Scientist: The target is an SRPBCC family protein from an unclassified Nocardia, possibly just one domain of it: MGSIKKEIVVEAPVDDVWAIIRDFGQGPIRMAPGYVTECRLDDPGVRVATFVNGTVLRERLIALDEAEHRFVYSIVGDSVAPVHNNASMQVFPHDNGSRFVWIHDVLPDELAVAFGVGMDEGLRVFKETVEGAVTAKS

The starting minibinder is: SEEAREIDRLLREVAENAKSPLIRKAARTAKANKFPVPRDYKEYFEKLVEQLDDPAQRESALAAIFVLLFSLRDGGGEDARYIAAVLDELERRS

Co-folded model of the target and the binder:
Amino acid sequence: MGSIKKEIVVEAPVDDVWAIIRDFGQGPIRMAPGYVTECRLDDPGVRVATFVNGTVLRERLIALDEAEHRFVYSIVGDSVAPVHNNASMQVFPHDNGSRFVWIHDVLPDELAVAFGVGMDEGLRVFKETVEGAVTAKS
Amino acid sequence: SEEAREIDRLLREVAENAKSPLIRKAARTAKANKFPVPRDYKEYFEKLVEQLDDPAQRESALAAIFVLLFSLRDGGGEDARYIAAVLDELERRS
């Protein structure tokens, strides 16, 4: 079974980071502007995100836990065809900022490293975006 | 573009005809997938190619390499040249 976990420290309050993640319809654009170019809802539980290279990810909402700051989704199409995918994003306090944890569990196992590469770029853009917004407010 | 069609043909040929069974498997698995591509993708390829030397990481690194190659196949001339160079390197190692 393939599993990949990435985490970053973000110099922003937990509530600011969570406000982006919890926004199912616009979260991907807010997380990674310029990397994600479009996101729309097909229905309340399915979002469709388009990336700058033309990749389209169809994602089903599995859980949104406000108390735990935990969001769970699954990639169900269109540009990728894993046999199984479950993903979670969770926000924790960390000093004066946040620790953001992103996990993908996938089959077949060999796709896990490829998911990790895309996650790294998403995380790089996310950190820059969120920290840039905090700096502009201060 | 003519370059994109050429690269697509090379990638499909590798999936069907590469000498290495591991390379064929990686290419066939990747063929069905188009992943988001990092802007600085060359750095990721360099790291993945290094992982080929570790038997524990080799299969997963090959899979990720081919997923990224297939995800870049619609790119411009520099991407196409880079894809060709990576494929040549993989063949030399096989």

Every structure and binding effect here is a model prediction, not an experimental finding.

In the binder's second helix, A30 makes no lasting contact with the target. What happens to binding with A30->G?

Colleague: It's predicted to improve. G30 makes no contact either, but binder S60 now rests against target V113, so the effect may be indirect. This becomes the reference.

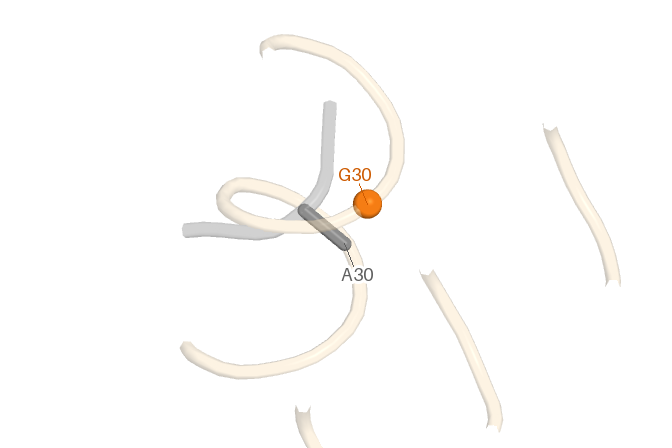
A30->G, with no target residue close enough to draw; close-ups show old side chains in gray, new ones in orange and target residues in blue. Only one of the repeated predictions is pictured each time, with dashes for its possible hydrogen bonds; some don't hold up in repeat predictions, and the text doesn't count them.

Scientist: Binder Y44 lies against target V117 and D120, hydrogen-bonding to the latter, and S60 meets target V113. Is binding worse or better with Y44->D/S60->G?

Colleague: Better, by prediction. D44 keeps only V117, and G60 just grazes target E110 and V113. Losing contacts doesn't explain a gain, and neither edit can be credited alone. Both carry forward.

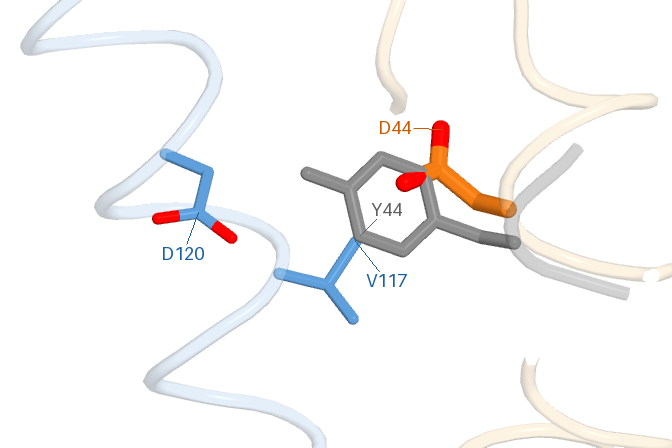
Y44->D with target V117 and D120.

Scientist: I only have budget for improvements. Binder L48 skims target V113, E59 sits near the like-charged target E110, and A63 rests on that glutamate. Does L48->I/E59->K/A63->L qualify?

Colleague: It doesn't; predicted binding drops sharply. I48 reaches target V117, K59 meets E110, and L63 touches E110 and L111. Leucine may be too bulky at 63, though the other edits could share the blame.

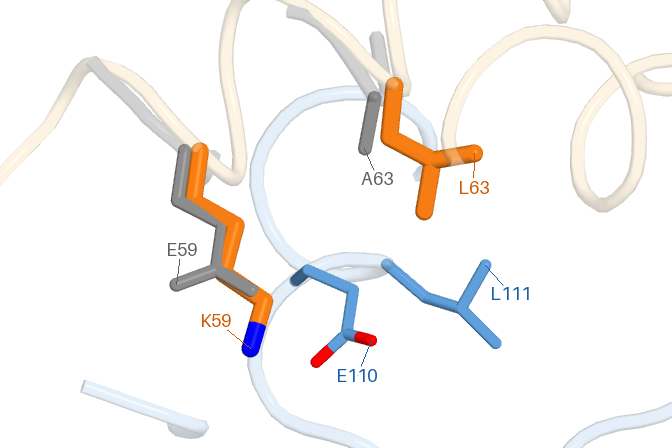
A63->L and E59->K with target E110 and L111.

Scientist: Binder A26 has no regular partner, and E59 faces target E110. What does A26->M/E59->R do?

Colleague: Predicted binding is roughly unchanged, so the reference stays. M26 leans on E110, and R59 forms salt bridges with target D109 and E110, without evident benefit.

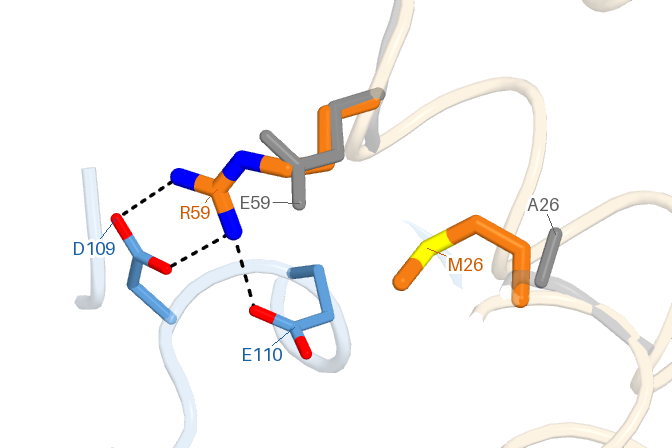
E59->R and A26->M with target D109 and E110.

Scientist: And E59->R alone, replacing that acid near target E110: worse or better?

Colleague: Neither, in the prediction. Both salt bridges form again. Perhaps water competes for these charges well enough that pairing them earns little.

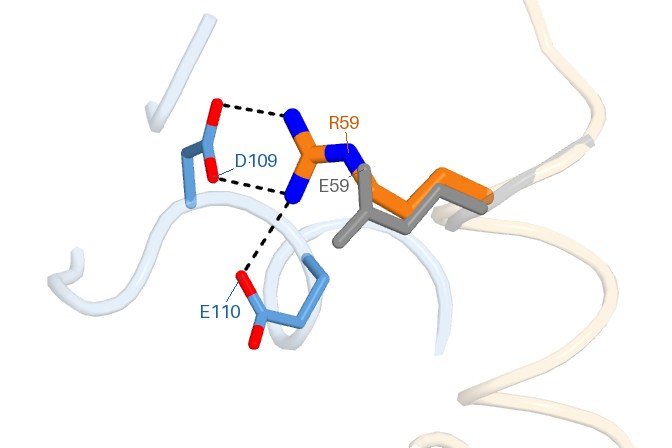
E59->R with target D109 and E110.

Scientist: Binder V37, in a loop, brushes target Y35 and N53. A61 brushes target V113, and A63 rests on target E110. Is V37->T/A61->L/A63->L worth paying for?

Colleague: No; it's predicted to bind far worse, and the model can't place it reliably. A63->L features in another large loss, which suggests crowding, although it isn't isolated.

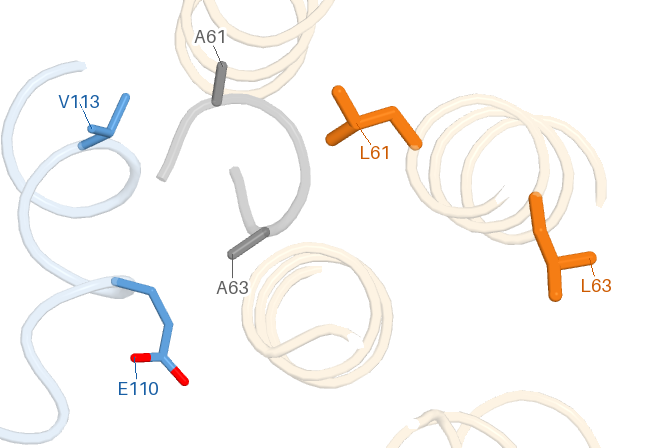
A63->L and A61->L, laid onto the reference pose, with target E110 and V113.

Scientist: Binder R39 grazes target E121, E59 is near target E110, and A61 skims target V113. What happens with R39->I/E59->R/A61->V?

Colleague: Nothing much, by prediction. The backbone of I39 hydrogen-bonds to E121, R59 bridges to target D109 and E110, and V61 still only skims V113. Binder L48 also picks up target V117. These additions seem to count for little, and none is kept.

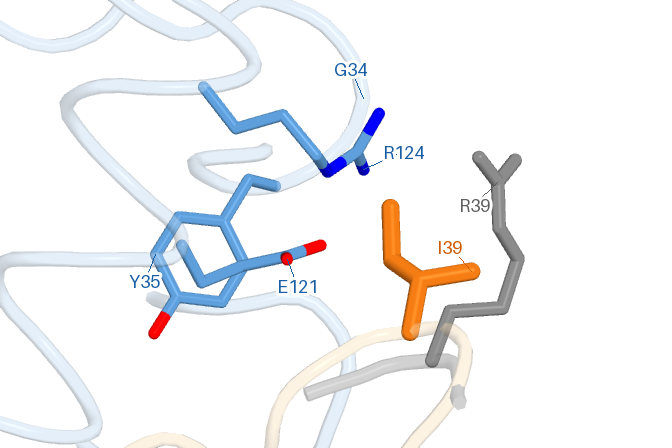
R39->I with target G34, Y35, E121 and R124.

Scientist: Binder K34 lies against target N53 and hydrogen-bonds to its backbone, while its own backbone bonds to target T55 and S79. E59 and G60 sit by target E110, with G60 also grazing V113. Worse or better with K34->Y/E59->F/G60->Y?

Colleague: Far worse, as predicted, with no trustworthy binding arrangement. The aromatic rings might disrupt the loop's hydrogen bonds or crowd the target helix, but their effects can't be separated.

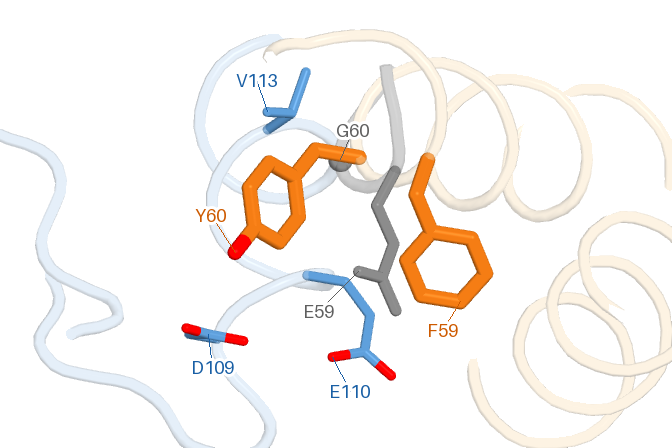
G60->Y and E59->F, laid onto the reference pose, with target D109, E110 and V113.

Scientist: Binder F35 nestles against target V80, A114 and F115, its backbone bonding to target N53 and T55. V37 lightly touches target Y35 and N53, and R39 target E121. Does F35->L/V37->T/R39->M make the budget?

Colleague: It doesn't; expected binding falls steeply, and its position on the target is uncertain. Leucine may fill that hydrophobic patch less well, but V37->T has now appeared in two large losses and is also suspect.

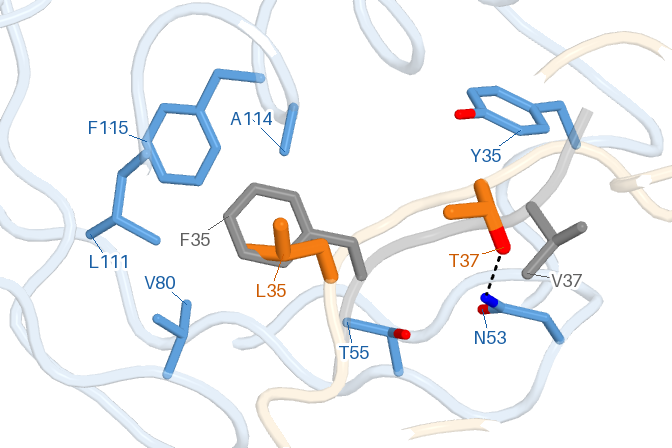
F35->L and V37->T with target Y35, N53, T55, V80, L111, A114 and F115.

Scientist: In the second helix, binder T29 sits against target L111. What happens if we go with T29->N?

Colleague: Predicted binding gets weaker. N29 hydrogen-bonds to target E110 but gives up L111. Threonine's methyl group probably suits that leucine better than a polar amide does.

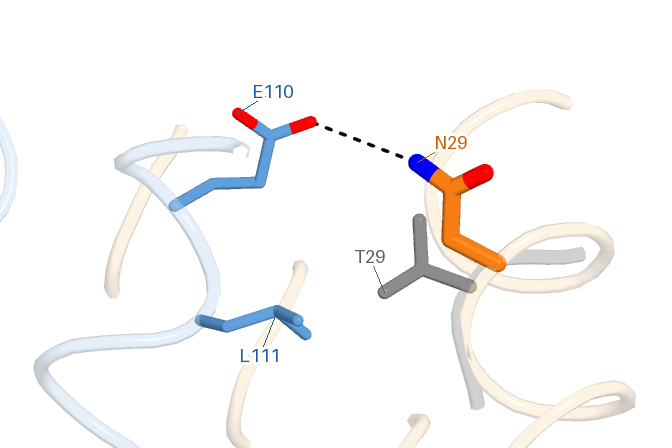
T29->N with target E110 and L111.

Scientist: Back to binder F35, against target V80, A114 and F115. Is F35->H worse or better?

Colleague: Worse, the model says. H35 retains only target F115 and the backbone bond to N53. Binder K34 loses its packing against N53 and its bond to target T55, and binder L68 leaves target V117. Binder N33 gains target L111, and R39 a salt bridge to target E121, but not enough to compensate. The patch apparently prefers a larger, nonpolar ring.

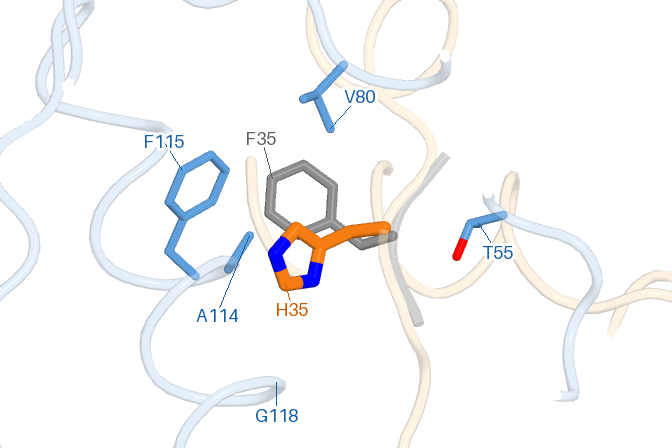
F35->H with target T55, V80, A114, F115 and G118.

Scientist: Binder G75 is in a loop, with no persistent target contact. Would G75->S earn a place?

Colleague: No; predicted binding is flat. S75 also stays clear of the target, which likely explains it, though binder L48 does settle against target V117.

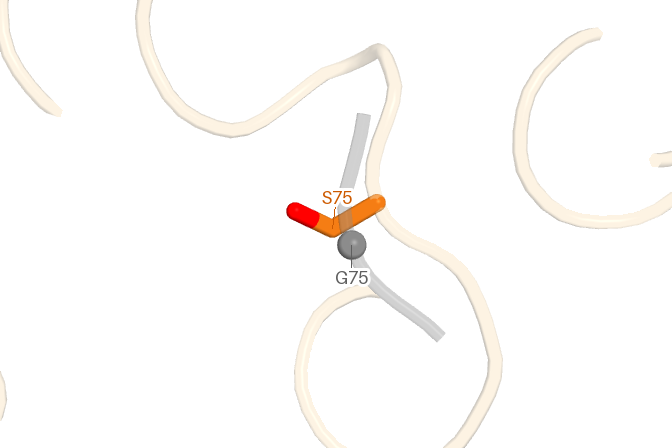
G75->S, with no target residue close enough to draw.

Scientist: In the binder's fourth helix, A63 rests on target E110 and L68 on target V117. A80, in the fifth, has no partner. What comes of A63->S/L68->F/A80->P?

Colleague: Predicted binding improves, making this the reference. S63 keeps E110, F68 spans target A114 and V117, and P80 remains out of contact. Binder R39 now lies against target E121 and forms a salt bridge with it, while P38 lets go of V117. The broader ring may cover the target helix better, but this variant alone can't assign credit.

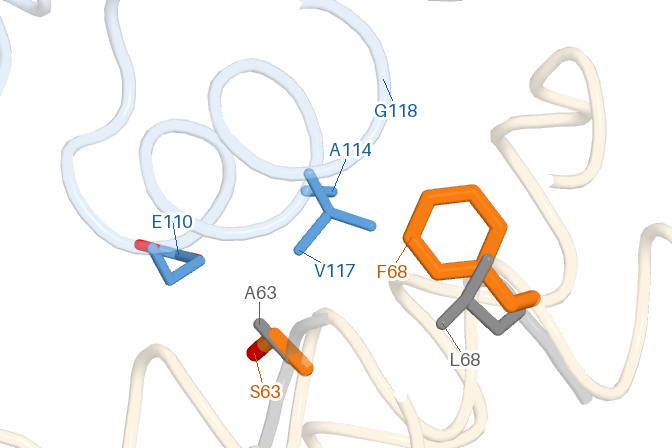
L68->F and A63->S with target E110, A114, V117 and G118.

Scientist: Binder K25 just reaches target E110, and S63 sits against it. Worse or better with K25->H/S63->G?

Colleague: Much worse, by prediction. H25 hydrogen-bonds to E110, while G63 hardly meets it. Glycine may cost both packing and helix stability, though removing the lysine's positive charge could matter too.

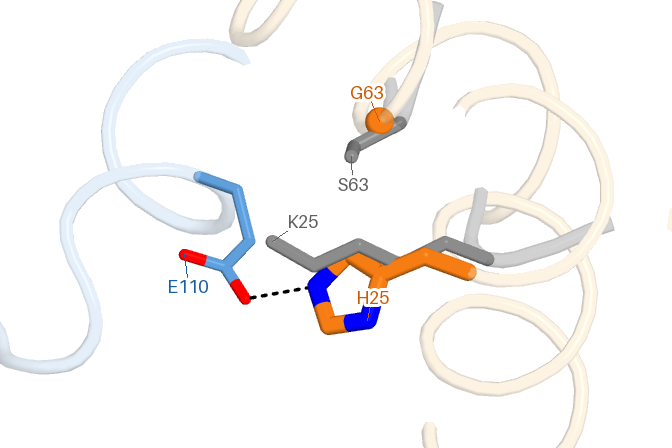
K25->H and S63->G with target E110.

Scientist: Binder F68 covers target A114 and V117. Does F68->L merit the expense?

Colleague: It doesn't; predicted binding goes down. L68 holds neither residue consistently, and binder R39 no longer lies against target E121, although P38 regains V117. This isolates the phenylalanine as helpful, probably because it reaches across that nonpolar surface.

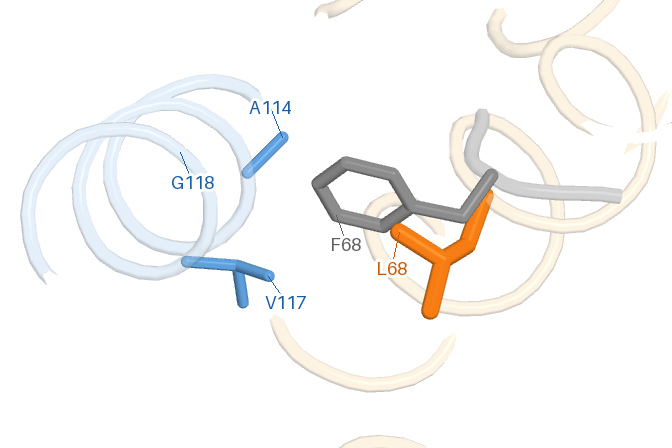
F68->L with target A114, V117 and G118.

Scientist: Binder E59 still faces target E110, while R73 and I83 make no sustained contact. What happens with E59->R/R73->A/I83->V?

Colleague: Predicted binding stays about level, so the reference stands. R59 touches E110 without a salt bridge, and A73 and V83 remain off the interface. Binder K34 loses its packing against target N53 and its backbone bond to T55. Again, reversing the charge at 59 seems to offer little.

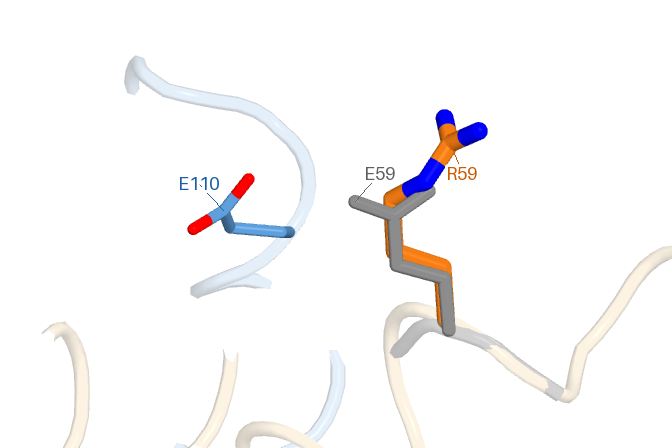
E59->R with target E110.

Scientist: In this reference, binder T29 only brushes target E110 and L111. Is T29->N worse or better here?

Colleague: Far worse in the prediction, with no dependable placement on the target. The direction matches the earlier result, but such light contacts don't explain the size.

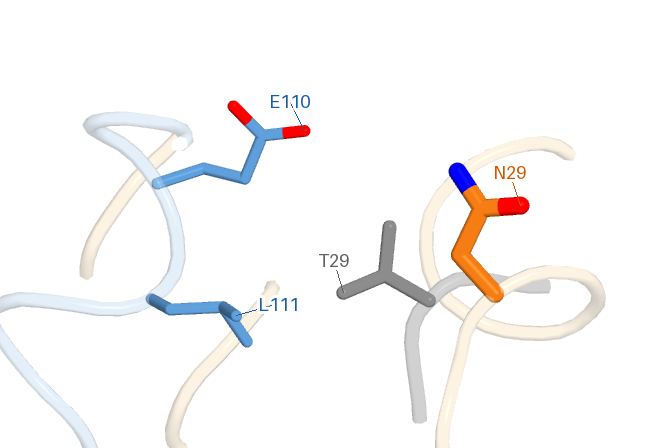
T29->N, laid onto the reference pose, with target E110 and L111.

Scientist: Which design comes out best overall?

Colleague: The one carrying A30->G/Y44->D/S60->G/A63->S/L68->F/A80->P. It has a confidently modelled interface and is predicted to bind far better than the start: SEEAREIDRLLREVAENAKSPLIRKAARTGKANKFPVPRDYKEDFEKLVEQLDDPAQREGALSAIFVFLFSLRDGGGEDPRYIAAVLDELERRS

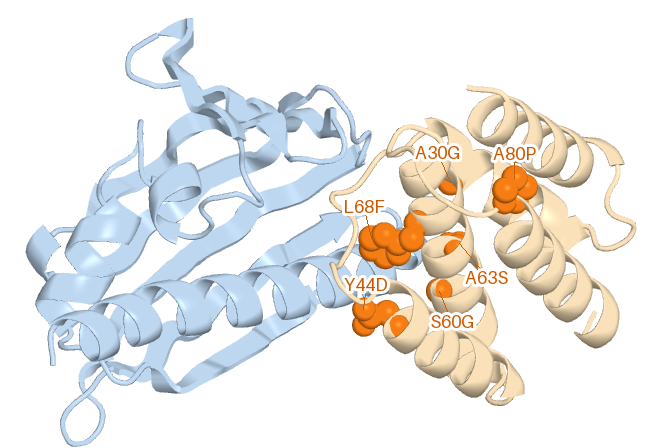
The final complex, with the target pale blue, the binder pale orange and side chains that differ from the start as orange spheres.

Scientist: So what does this target want from a binder?

Colleague: The predictions favor keeping the binder loop from N33 to R39. Its hydrogen bonds reach target Y35, N53, T55, S79 and A81, mostly through backbone atoms on one side or both. Phenylalanine at 35 fills the patch formed by target V80, A114 and F115, and P36 lies against target Y35, F51 and T55. R39 pairs with target E121 and E128, though its own contribution isn't isolated.

In the binder's fourth helix, they favor nonpolar A64, V67 and especially F68 along target V113, A114 and V117. Beside target E110, alanine or serine at binder 63 looks safest, since leucine and glycine appear only in much weaker variants with other edits.

They argue against histidine at binder 35, asparagine at 29 and, less certainly, adding bulky aromatics at 34, 59 and 60 together. New salt bridges from 59 bring no predicted gain, so preserving the loop and the hydrophobic fit looks more useful than adding polar contacts around target E110.